# Mutational analysis of a nanobody modelled against Cas2

Target, the bacterial CRISPR-associated endoribonuclease Cas2: MFVLVCFDIVDDKDRRQAVKIIEDYGYRVQKSVFECSGISEEQYLKMKTRLEGCIDNIFDTVRYYRMCKNCIQKMEYSGIGNPPLIKAFRIV

Starting binder, a 116-residue nanobody (VHH): QVQLQESGGGLVQAGGSLRLSCAASGNTSNIGAMGWYRQAPGKEREFVAGIIGTITDFADSVKGRFTISRDNAKNTVYLQMNSLKPEDTAVYYCAAKDAITGDMYWGQGTQVTVSS

In silico complex, binder last:
Amino acid sequence: MFVLVCFDIVDDKDRRQAVKIIEDYGYRVQKSVFECSGISEEQYLKMKTRLEGCIDNIFDTVRYYRMCKNCIQKMEYSGIGNPPLIKAFRIV
Amino acid sequence: QVQLQESGGGLVQAGGSLRLSCAASGNTSNIGAMGWYRQAPGKEREFVAGIIGTITDFADSVKGRFTISRDNAKNTVYLQMNSLKPEDTAVYYCAAKDAITGDMYWGQGTQVTVSS
Repeated sequence: MFVLVCFDIVDDKDRRQAVKIIEDYGYRVQKSVFECSGISEEQYLKMKTRLEGCIDNIFDTVRYYRMCKNCIQKMEYSGIGNPPLIKAFRIV
Repeated sequence: QVQLQESGGGLVQAGGSLRLSCAASGNTSNIGAMGWYRQAPGKEREFVAGIIGTITDFADSVKGRFTISRDNAKNTVYLQMNSLKPEDTAVYYCAAKDAITGDMYWGQGTQVTVSS
């Protein structure tokens, strides 16, 4: 599956831990935005459980957008950077 | 604009109790979450406790020892700290979050010192 993960985390320590967790499943595409492609349902649930362990439920938030392949293929971007990485799945 | 003012910090012996207060003033109509963070010398700031509506959350290190409450009419949040340990020694910062913009507001901090 493909999951776009976005967060708003107050503490720098918790934010760094969240980044390390999410990077086991995907790639950072903006400061607080990650693209997790080619992950299983089990990997997705494990990532969510690990993230819930490092955020508070009052000030911190994490959003998970599960996206279909056709929607991802239509993704566009603006700016000077590299194009968004679009993959059908991760081989690793 | 929101201003936060903490009070109730001080020196206390281990096993003792303190009650912190934080009053919000200014444009408070959109304040959703309120709570407390702390920073010990040489350490990074960490979450302690928070409240939004009737929902509360606590850092694992303070669960069962601290309680949090809010008086919405006074825009004031309270942290009751019981069974204090030397490890609770820190500057305690009040925090509030605008429910519309997500902007965070911080108090200037109040020192809590727990002697052994």

The site comprised target residues Asp8 on a strand, Asp12, Lys13 and Arg16 in helix, and Val10, Asp11 and Asp56 to Phe59 in loops. Residues are numbered sequentially along each chain, not by an antibody scheme. All structures and binding outcomes here are predictions, with no affinity measurements behind them.

In the starting model, target Phe59 was surrounded by binder Ala33, Tyr37, Phe47, Ala95, Lys97 and Met104. Target Val10 lay against binder Tyr37, Met104 and Trp106, and target Ile58 against binder Ile52 and Asp57. Binder Glu44, Arg45 and Lys97 formed salt bridges with target Arg16, Asp11 and Asp8, respectively. Each variant was compared with the template from which it was made, the best design up to that point.

## A33M and I55Y

The variant combining A33M in CDR1 with I55Y in CDR2 was a much poorer predicted binder than the starting design. Binder Ala33 had rested against target Phe59, while Ile55 only grazed target Ile58. The variant could not be placed reliably on the target. Both mutations added bulk and may have crowded the loop, but their effects could not be separated.

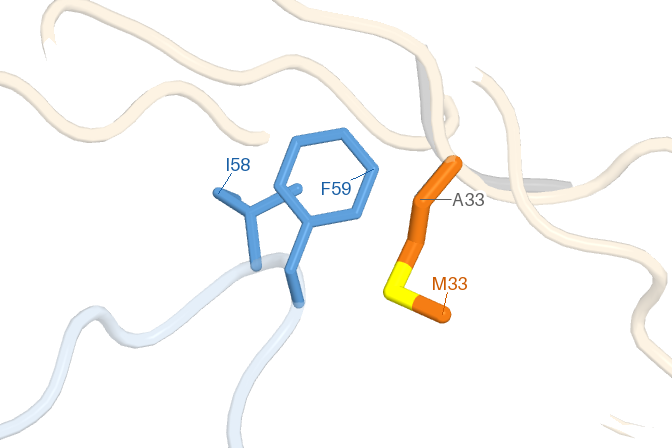
A33M near target Ile58 and Phe59, with the variant laid onto the earlier pose; in close-ups the old side chain is gray, the new one orange and target residues blue. The close-ups each come from a single predicted structure, whose polar contacts are dashed; the description keeps to bonds found in a majority of the models.

## G50E and M104W

Pairing G50E in CDR2 with M104W in CDR3 made the nanobody far less likely to bind, by the model. Binder Gly50 had lightly contacted target Ile58 and Phe59, and Met104 had lain against target Val10 and Phe59. No dependable binding geometry emerged. A carboxylate beside nonpolar residues, or a rigid indole in place of flexible methionine, could each have been responsible.

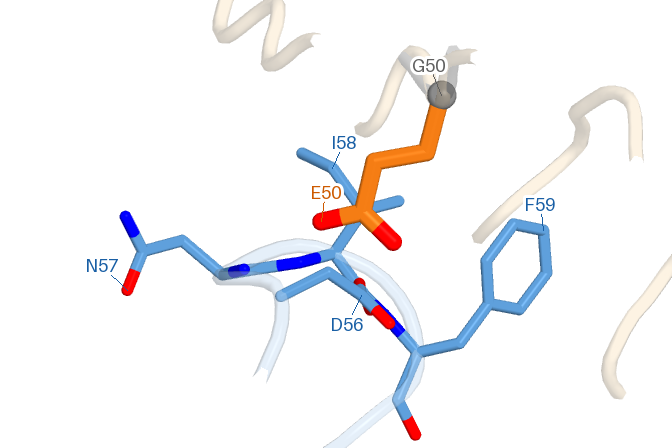
G50E near target Asp56, Asn57, Ile58 and Phe59, with the variant laid onto the earlier pose.

## G35R and I52M

G35R in CDR1, together with I52M in CDR2, underperformed severely in silico. Binder Gly35 had sat just within reach of target Phe59, and Ile52 against target Ile58; the variant's placement was uncertain. A long, charged arginine seemed a poor fit beside the phenyl ring, although the methionine may also have contributed.

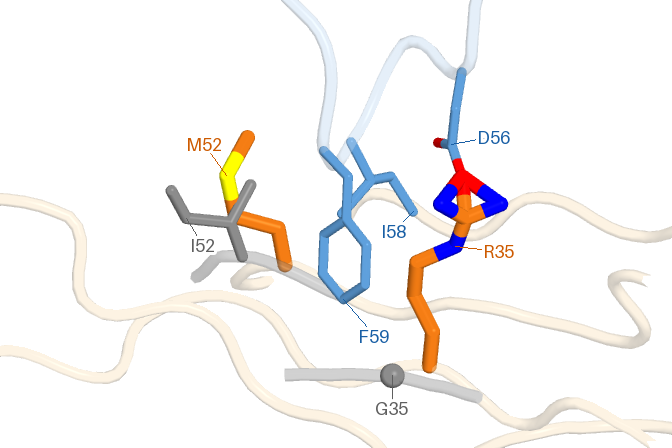
G35R and I52M with target Asp56, Ile58 and Phe59.

## G35S

With G35S alone, the nanobody was expected to be a much weaker binder. The marginal contact of binder Gly35 with target Phe59 gave way to a complex that could not be modelled with confidence. Since both serine and arginine appeared in strongly disfavored variants, the absence of a side chain here probably left room for the target's ring.

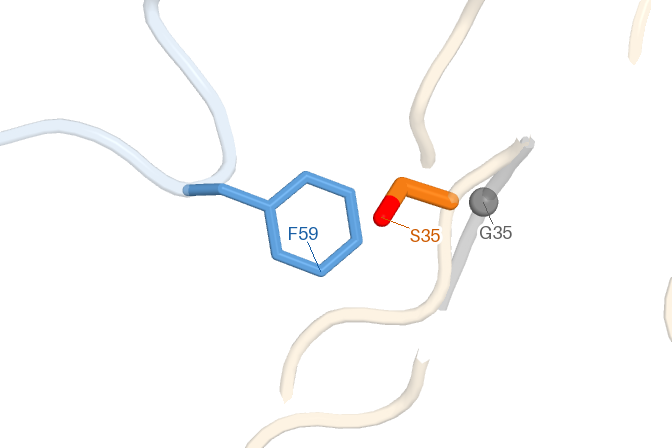
G35S beside target Phe59, with the variant laid onto the earlier pose.

## K97R

The CDR3 mutation K97R scored below the template in predicted binding. Binder Lys97 had formed a salt bridge with target Asp8, hydrogen-bonded to the backbone of target Phe59 and lain against that residue. Arginine kept the positive charge but yielded no reliable pose, suggesting that its broad guanidinium group could not reproduce the fit of lysine's compact amine.

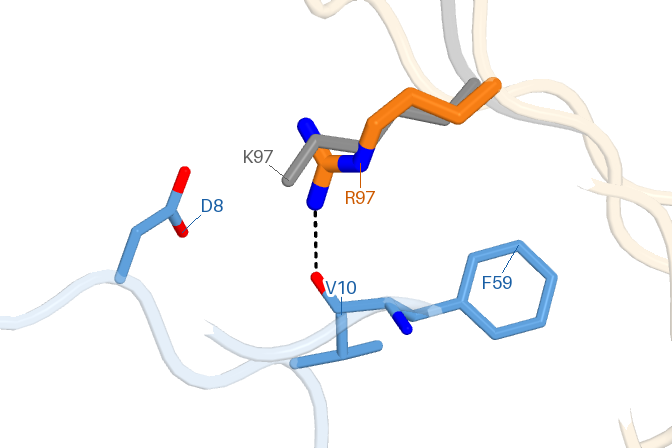
K97R with target Asp8, Val10 and Phe59.

## K97I

At the same position, K97I gave a far poorer predicted binder. Its orientation on the target was unresolved, and isoleucine could supply neither the salt bridge to target Asp8 nor the side-chain hydrogen bond to the Phe59 backbone. The milder penalty for arginine was consistent with a need for both positive charge and a particular shape.

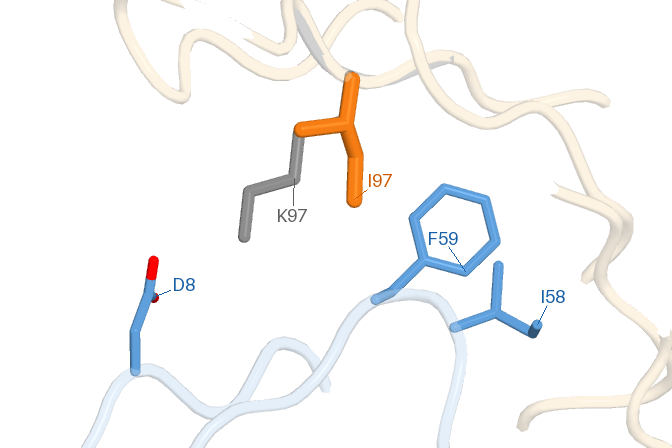
K97I near target Asp8, Ile58 and Phe59, with the variant laid onto the earlier pose.

## D57P

D57P, in CDR2, underperformed in silico. Binder Asp57 had hydrogen-bonded to target Asn57, including its backbone, and contacted target Ile58, despite lying near the like charge of target Asp56. The proline variant had no well-defined docking arrangement. Losing those hydrogen bonds, or restricting the binder's backbone, may have outweighed any relief of repulsion.

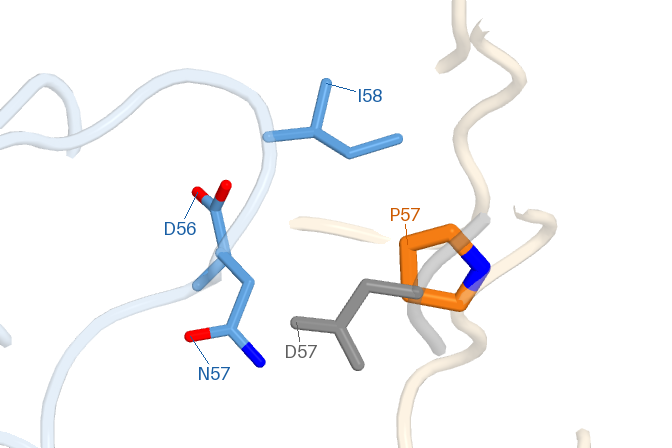
D57P with target Asp56, Asn57 and Ile58.

## A33F

The single mutation A33F left the nanobody much less likely to bind, by the model. Binder Ala33 had met target Phe59 with only a methyl group, and the phenylalanine variant could not be positioned convincingly. Along with the earlier variant containing A33M, this suggested too little space for a large side chain, even a hydrophobic one. The starting design remained the template.

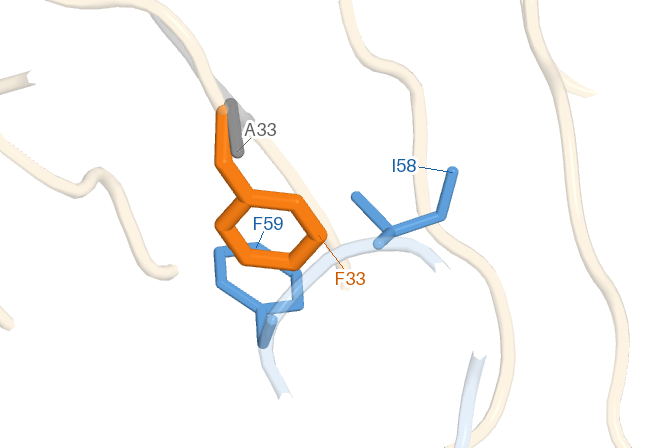
A33F near target Ile58 and Phe59, with the variant laid onto the earlier pose.

## S29F

S29F, in CDR1, produced a better predicted binder and became the template. Neither serine nor phenylalanine at this position touched the target consistently, so the contacts did not explain the gain. An effect on the conformation of CDR1 was one possibility.

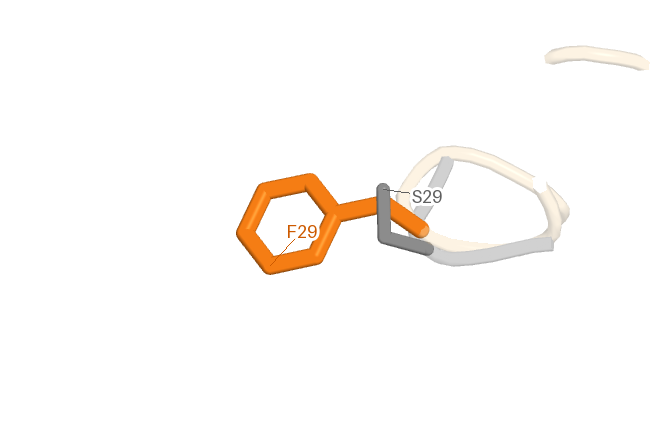
S29F, with no target residue close enough to be drawn.

## A99S

The CDR3 mutation A99S performed about the same as the S29F template in silico and was not retained. Neither residue made a persistent target contact, so the added hydroxyl apparently had little to gain or disturb.

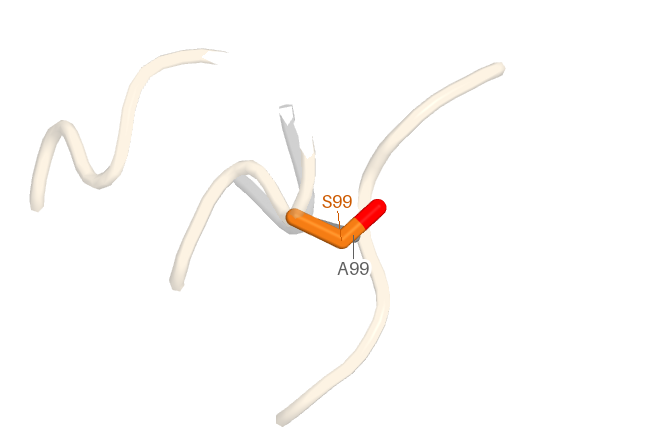
A99S, with no target residue near enough to appear.

## D57S

The D57S variant was expected to be a far weaker binder than the template. Binder Ser57 still lay against target Ile58 and removed the like-charge pairing with target Asp56, but lost its hydrogen bonds and packing with target Asn57. As with proline, the result suggested that engaging Asn57 was worth more than avoiding the repulsion. Serine, though polar, may have been too short to substitute.

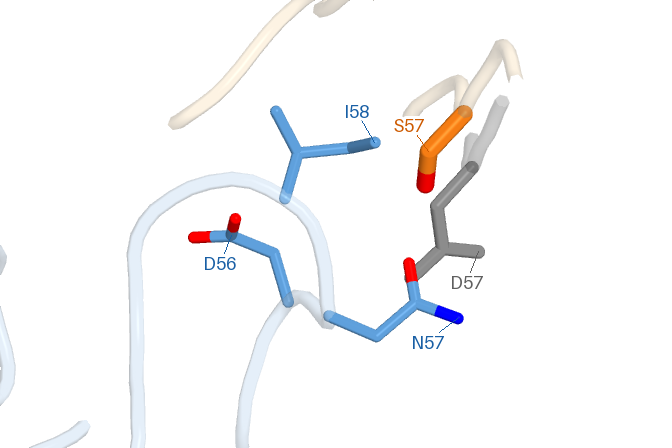
D57S with target Asp56, Asn57 and Ile58.

## G32D

G32D, in CDR1, outperformed the template in silico and was carried forward with S29F. Binder position 32 had no stable target contact before or after, while neighboring Ala33 lost a contact it had made with target Ile58 in the template. These observations did not account for the improvement, although replacing glycine can limit a loop's flexibility.

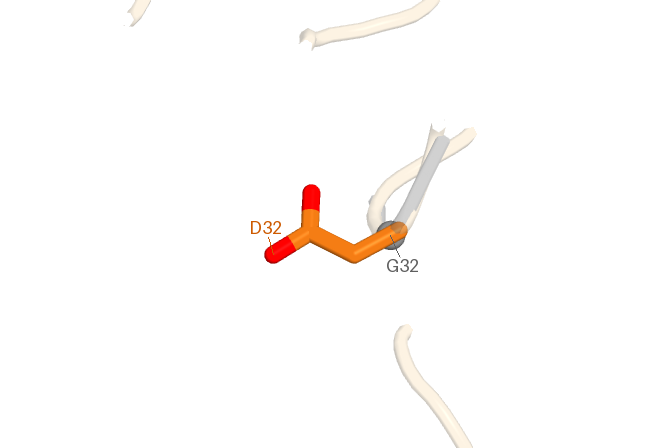
G32D, with no target residue within drawing range.

## G53E

With G53E in CDR2, predicted binding was essentially unchanged, and the template was kept. Neither glycine nor glutamate engaged the target steadily, so the new charge presumably found no partner there.

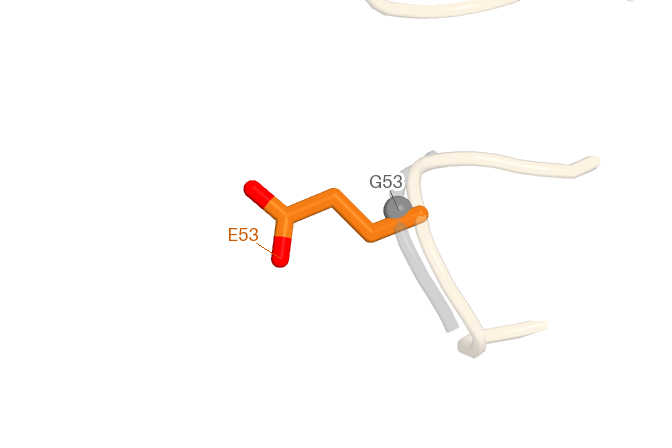
G53E, with no target residue close enough to be shown.

## I52L

The CDR2 mutation I52L scored level with the template in predicted binding and was not adopted. Binder Leu52 lay against target Ile58 as isoleucine had, suggesting that this hydrophobic contact tolerated a change in branching at similar size.

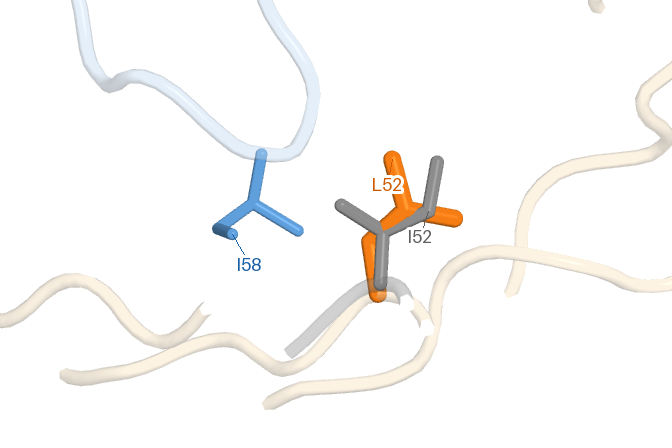
I52L beside target Ile58.

## I51V and G102L

Combining I51V in CDR2 with G102L in CDR3 made the nanobody more likely to bind, by the model, and both mutations entered the template. Binder Val51 brushed target Ile58 just as Ile51 had, and position 102 lacked a lasting target contact with either residue. The contacts offered no explanation, and neither mutation could be credited individually.

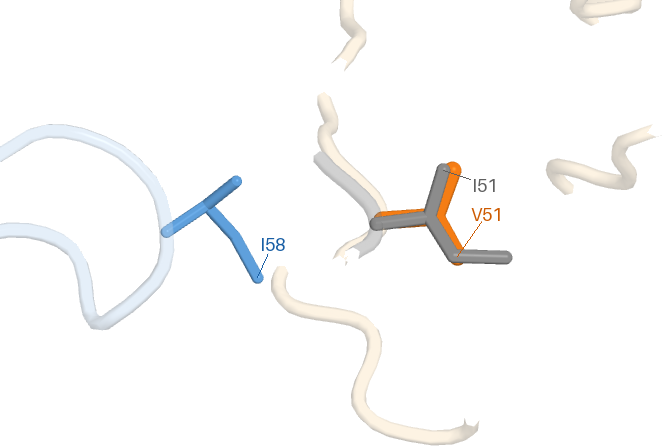
I51V near target Ile58.

## I55L

I55L, in CDR2, was a comparable predicted binder to the template and was not kept. Binder Leu55 made fuller contact with target Ile58 than isoleucine had. Elsewhere, binder Arg45 gained packing against target Asp11, and binder Glu44 no longer lay near the like charge of target Asp12, but the salt bridge between binder Glu46 and target Lys13 was lost. These changes may have offset one another.

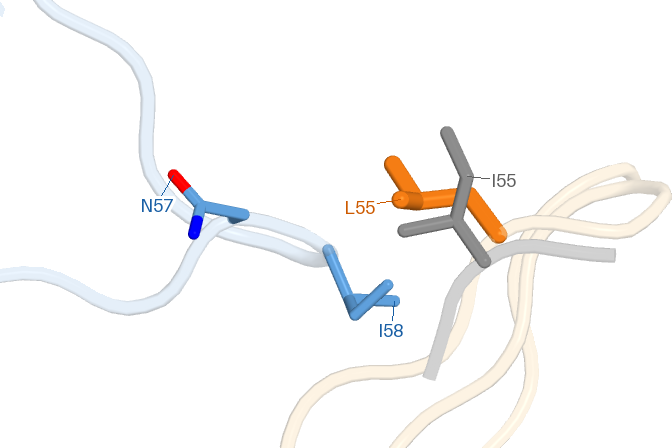
I55L with target Asn57 and Ile58.

## Final design

The best design carried S29F, G32D, I51V and G102L: QVQLQESGGGLVQAGGSLRLSCAASGNTFNIDAMGWYRQAPGKEREFVAGVIGTITDFADSVKGRFTISRDNAKNTVYLQMNSLKPEDTAVYYCAAKDAITLDMYWGQGTQVTVSS

It was expected to be a much stronger binder than the starting nanobody, and its interface was modelled with confidence. The original contacts persisted, joined by a salt bridge from binder Glu46 to target Lys13, a hydrogen bond from binder Arg45 to the target Val10 backbone, and the like-charge proximity of binder Glu44 to target Asp12. None of the retained mutations made substantial target contact, so their benefit was presumably indirect.

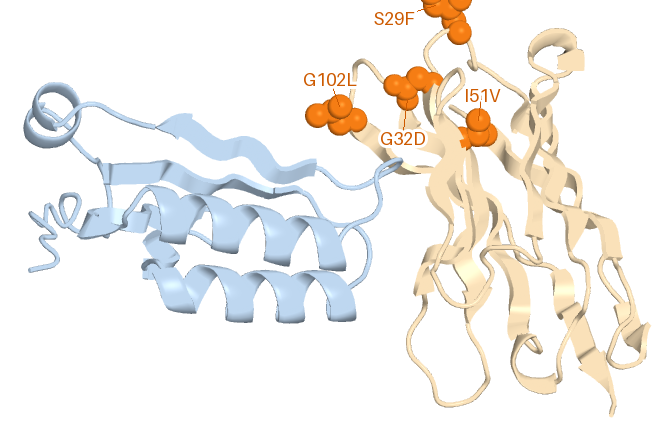
The final complex, with the target pale blue, the binder pale orange and side chains that differ from the start as orange spheres.

## What the predictions favor at this site

The predictions favored a close-fitting pocket for target Phe59, with binder Ala33 and Gly35 kept small. Binder Tyr37, Phe47, Ala95, Met104 and Trp106 supplied the nonpolar surface around target Phe59 and Val10, although none was tested alone. Target Ile58 was served about equally by isoleucine or leucine at binder positions 52 and 55.

Among the residues tried, lysine was preferred at binder position 97, facing target Asp8 and the Phe59 backbone, and aspartate at binder position 57, facing target Asn57. The framework complemented the target's charges, with binder Glu44, Arg45 and Glu46 pairing with target Arg16, Asp11 and Lys13.

The changes to avoid, by these predictions, were added bulk beside target Phe59 and replacement of binder Lys97 or Asp57, even with chemically related residues. The modelled gains came from preserving that core and varying CDR positions at or beyond its edge.